User: The target is HPr from Eubacteriales, a phosphocarrier protein of bacterial sugar uptake.

Target sequence: MTIERQVKLEKLTQVCDFVNLASKYSCDVKVKSNDHVVDGKSILGILTLSLWKPVTVSASGEDAEEFVAQLEPFRPQ

Starting nanobody: QVQLQESGGGLVQAGGSLRLSCAASEHAFSIAITGWFRQAPGKEREFVAAIRWFTGDTYYADSVKGRFTISRDNAKRTQYLQMSSLKPEDTAVYYCAAKESFSRDFAPEEYDYWGQGTQVTVSS

Where is the site?

Advisor: It spans target helix residues L12, V15, L47 and T48 and loop residues L9, E10, K11, L49, L51 and W52. Numbering runs sequentially along each chain, without an antibody scheme. All structures and outcomes here are computed by a model, not measured.

User: The first step makes nanobody substitutions F54L, S101N and R104H. In CDR2, F54 rests on target L47; in CDR3, S101 grazes target E10 and K11, and R104 lies against target W52. What happens?

Advisor: Computed binding goes down. L54 and H104 keep their partners and N101 grazes only E10, but nanobody R52 loses its hydrogen bond to target L49's backbone, and nanobody F102 leaves L47. The new side chains may seat the loops less well.

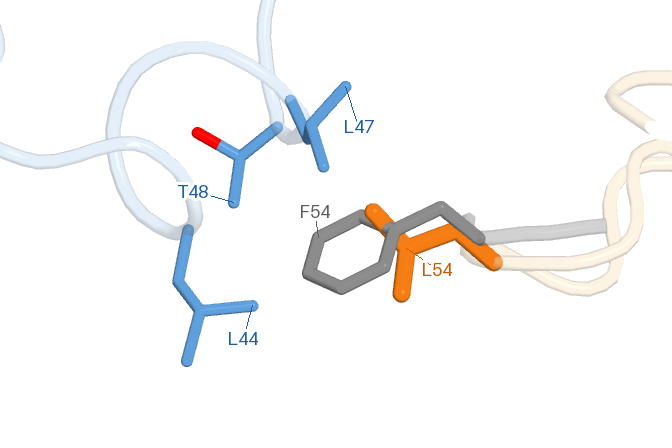
F54L near target L44, L47 and T48, with the old side chain gray, the new orange and the target blue. These views use one predicted model apiece and draw its polar contacts as dashes; only those that persist from model to model count as bonds in the text.

User: What about F29I, T55I and E100T? F29, in CDR1, brushes target L12, T55 brushes L47 and T48, and E100 packs against K11.

Advisor: This ranks worse than the start. I29 still brushes L12, I55 packs against T48, and nanobody R52 gains a hydrogen bond to L47's backbone. However, T100 only skims target E10, K11 and L12, and nanobody F102 loses L9. Removing an acid beside a lysine may contribute.

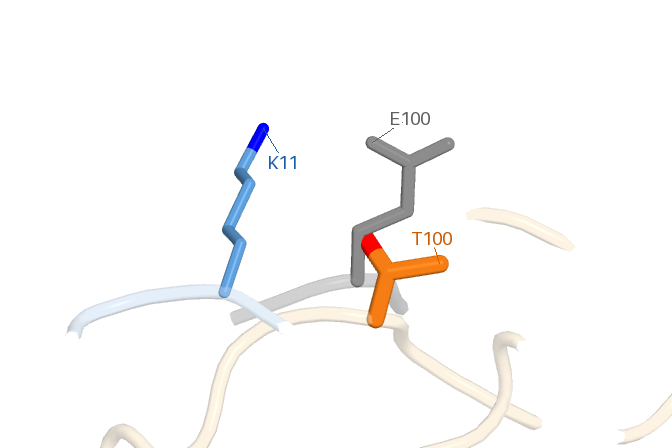
E100T beside target K11.

User: Next come F102V and R104L. F102 nestles among target L9, E10, K11, V15, L47 and L51, with a backbone hydrogen bond to E10; R104 meets W52.

Advisor: The variant is far less likely to bind, by the model, and has no reliable placement. Valine may be too small for that largely hydrophobic pocket.

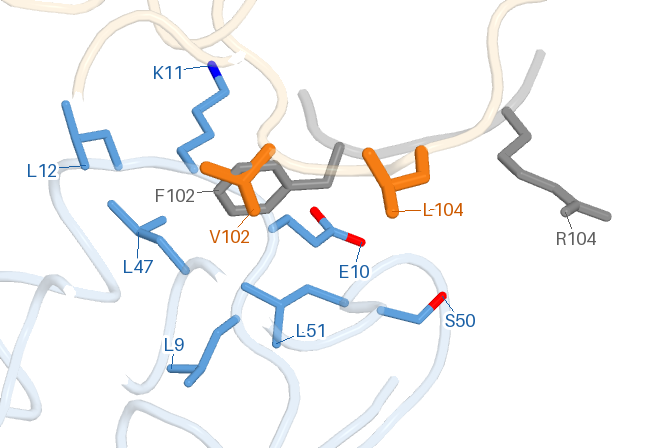
F102V and R104L near target L9, E10, K11, L47 and L51.

User: And R52S with E100D? R52 hydrogen-bonds to target L49's backbone, and E100 leans on K11.

Advisor: Computed binding goes up, making this the running best. S52 has no steady contact, but D100 keeps that packing, forms a salt bridge with K11 and makes a backbone hydrogen bond with L12. Nanobody F29 gains L47, and A32 and F54 gain L12, while F102 loses packing against L9, E10 and K11. Either the shorter acid or the loss of arginine's bulk could help.

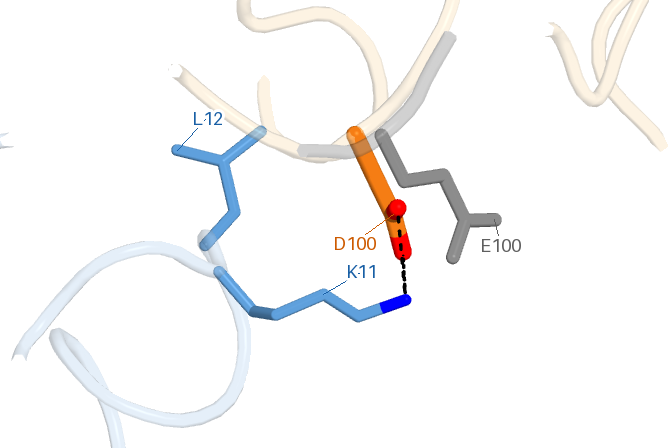
E100D beside target K11 and L12.

User: What do A28S and W53V do? Neither old residue touches the target steadily.

Advisor: The modelled interaction gets weaker. The new residues make no steady contact either; nanobody F102 regains target E10 and F29 loses L47. Any effect is probably indirect.

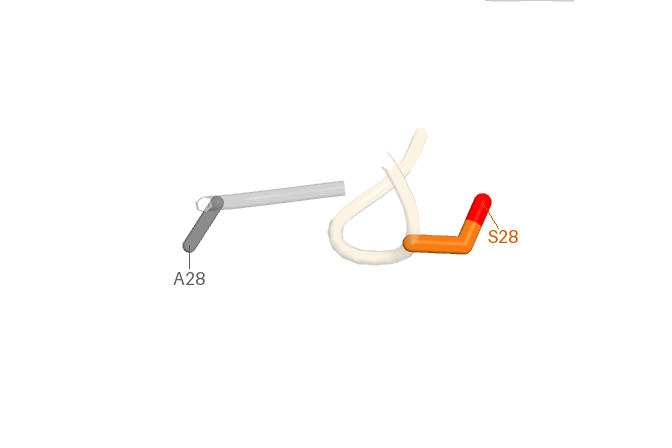
A28S, with the old binder overlaid on the new pose and no target residue close enough to draw.

User: Now take W53V, D100E and A107R. W53 and A107 lack steady contacts; D100 has its salt bridge to target K11 and backbone bond to L12.

Advisor: This ranks better and becomes the running best, carrying S52, V53 and R107, with the original E100 restored. V53 and R107 make no steady contact, and E100 only skims E10, K11 and L12. Nanobody F102 regains L9, E10 and K11, while F29 loses L47, A32 loses L12 and S103 loses E10. A better-seated F102 may outweigh the salt bridge, though no single substitution can be credited.

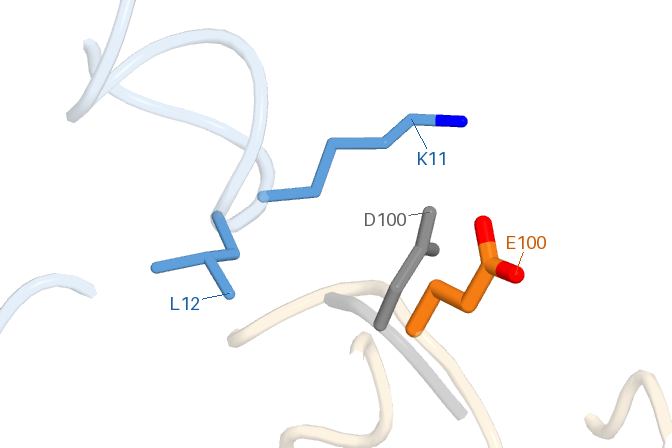
D100E beside target K11 and L12.

User: How about S101M, F102L and R104K? S101 grazes target E10 and K11, F102 fills its pocket, and R104 touches W52.

Advisor: It ranks far worse than the running best, and the model cannot place it confidently. Leucine is hydrophobic but lacks the broad, flat ring, which may matter here.

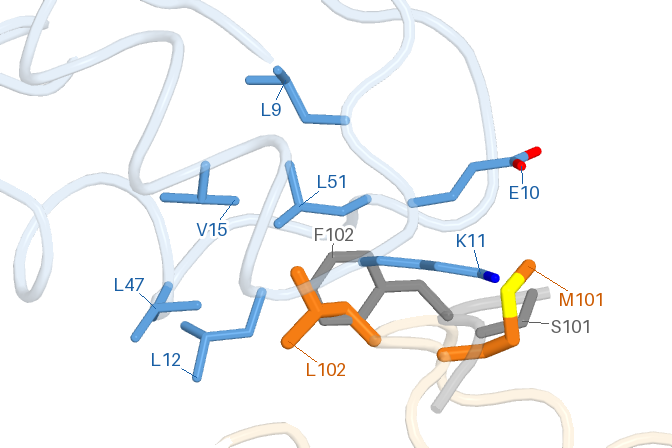
S101M and F102L near target E10, K11, V15, L47 and L51.

User: And F54Y, S101D and F102Q? F54 rests on target L47, S101 borders E10 and K11, and F102 occupies the pocket.

Advisor: Computed binding drops sharply, leaving no trustworthy pose. A polar glutamine plausibly suits the pocket's leucines and valine poorly.

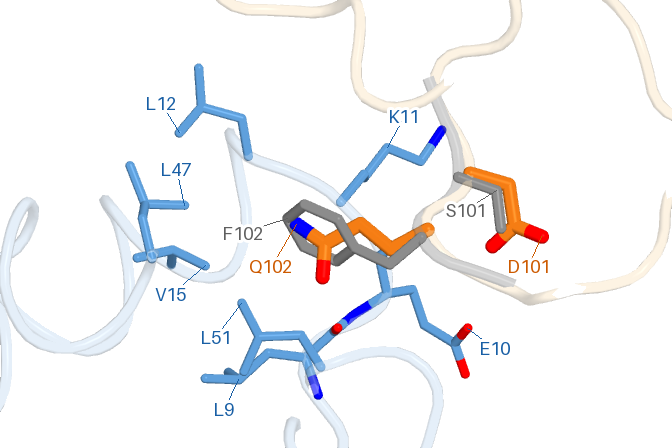
S101D and F102Q, overlaid on the earlier pose, near target E10, K11, V15, L47 and L51.

User: Suppose those same residues, with the same contacts, get F54Y, S101T and F102I.

Advisor: That is far inferior by the score, again without a dependable pose. Isoleucine's branched shape may be a poor stand-in for the ring, though its companions could share the blame.

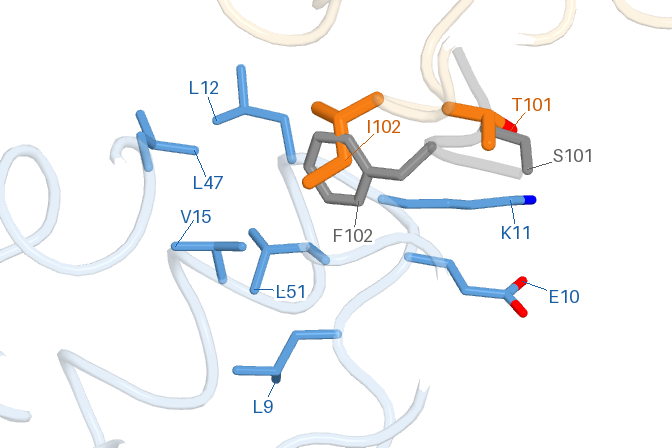
S101T and F102I near target E10, K11, V15, L47 and L51.

User: What of S30N, F102D and R104Y? S30 brushes target L12, F102 sits in the pocket, and R104 lies against W52.

Advisor: The modelled interaction gets much weaker, and placement is uncertain. Burying aspartate among hydrophobic side chains, near target E10, would probably be costly.

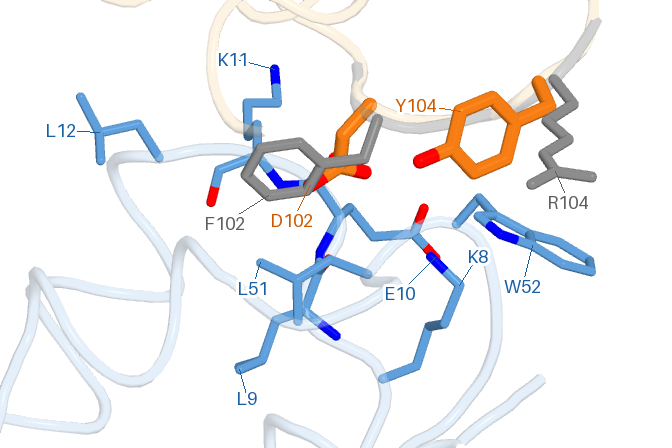
F102D and R104Y, overlaid on the earlier pose, near target L9, E10, L51 and W52.

User: Then S103Y and R104V? S103 lightly touches target W52, and R104 packs against it.

Advisor: By the model, binding is much less likely, with no settled pose despite nanobody F102 being retained. Tyrosine may crowd the loop, or valine may be too short to cover W52.

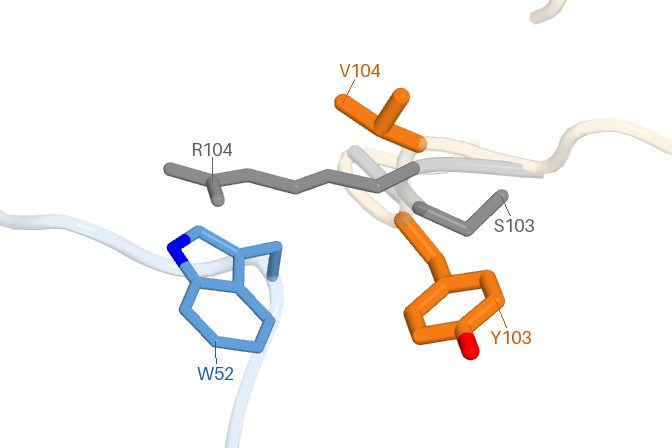
S103Y and R104V beside target W52.

User: How do F29H, F54Y and S101K fare? F29 brushes target L12, F54 rests on L47, and S101 grazes E10 and K11.

Advisor: They rank far worse. Each new residue keeps the same contacts, so these don't explain the drop. Lysine beside target K11 could be repelled, or histidine may be too polar near L12.

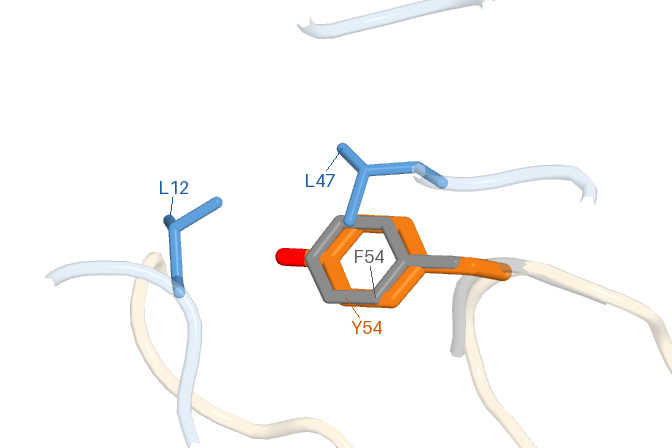
F54Y near target L12 and L47.

User: Next are S52R, V53W and R107S, replacing residues with no steady target contact.

Advisor: Computed binding falls a long way. R52 hydrogen-bonds to the backbone of target L47 and L49, while W53 and S107 make no steady contact. This nearly recreates the starting sequence, suggesting that those bonds count for less than indirect effects of these positions, perhaps on loop shape.

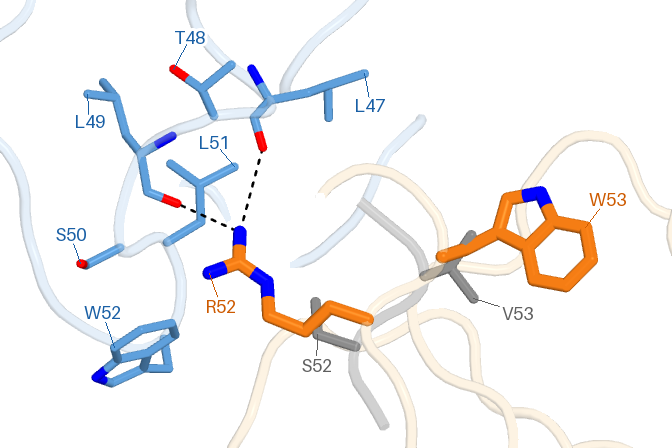
S52R and V53W near target L47, T48, L49 and W52.

User: What about F29Y and R104L? F29 brushes target L12, and R104 meets W52.

Advisor: The ranking is about level, so the running best stays. Y29 and L104 keep those contacts. Leucine can apparently cover the tryptophan without a charge, which points to F102V as the likelier problem when it accompanied R104L.

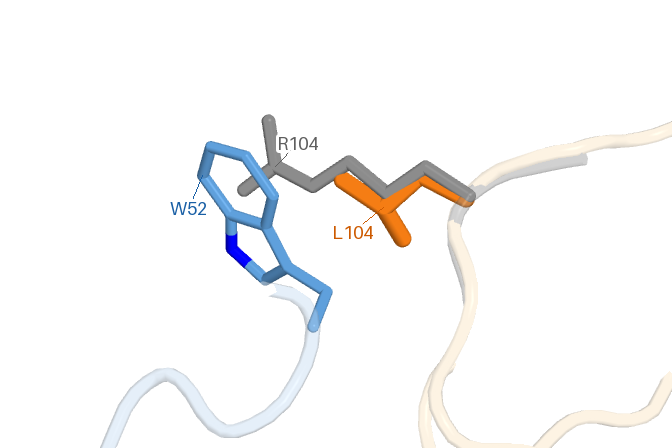
R104L beside target W52.

User: And I31T with S52G? Neither I31 nor S52 contacts the target steadily.

Advisor: The pair is inferior by the score. T31 and G52 make no steady contact either, leaving the cause unclear; glycine might loosen CDR2.

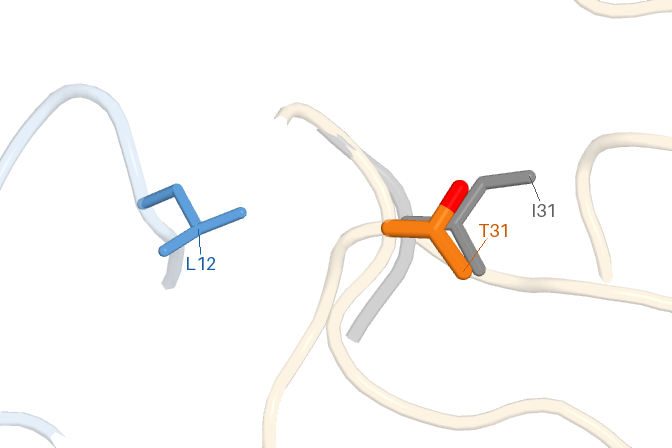
I31T near target L12.

User: What happens with F29Y and F54Y? F29 brushes target L12, and F54 rests on L47.

Advisor: Computed binding holds roughly steady, and neither is carried forward. Both tyrosines keep those contacts, so the added hydroxyls seem tolerated. F54Y is therefore an unlikely main cause of the earlier large drops.

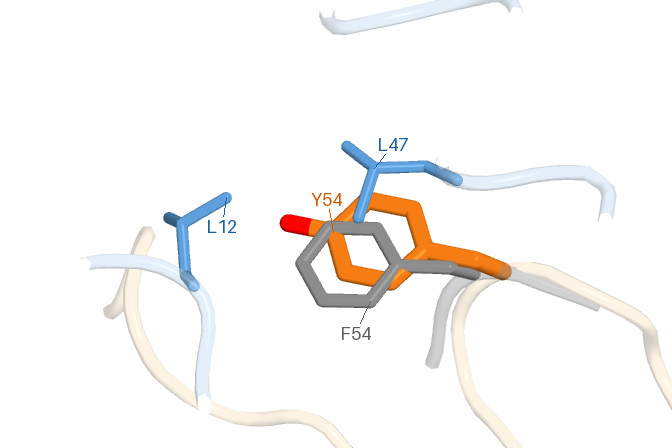
F54Y near target L12 and L47.

User: Which design is best overall?

Advisor: The one with R52S, W53V and A107R. It ranks far better than the start and has a confidently predicted interface, although none of those new residues touches the target steadily.

Final sequence: QVQLQESGGGLVQAGGSLRLSCAASEHAFSIAITGWFRQAPGKEREFVAAISVFTGDTYYADSVKGRFTISRDNAKRTQYLQMSSLKPEDTAVYYCAAKESFSRDFRPEEYDYWGQGTQVTVSS

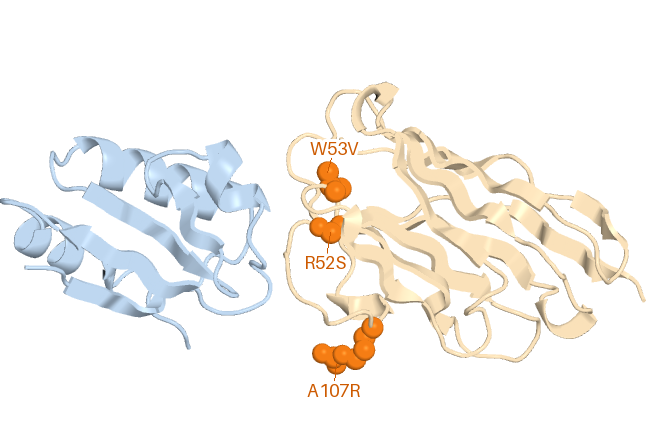
The final complex, with the target pale blue, the binder pale orange and side chains changed from the start as orange spheres.

User: So what does this target want from a binder?

Advisor: The predictions favor phenylalanine at nanobody position 102, filling the pocket of target L9, E10, K11, V15, L47 and L51 and bonding backbone to backbone with E10. They also favor an aromatic ring at 54 against target L47, and arginine or leucine at 104 against target W52. Around this core, they prefer serine at 52, 101 and 103, an acid at 100, and the combination of V53 and R107.

Avoid aliphatic or polar replacements for F102: every variant carrying one ranks far worse, though each has other substitutions too. Be wary of bulk at 101 or 103, and of assuming that an extra hydrogen bond or salt bridge raises predicted binding.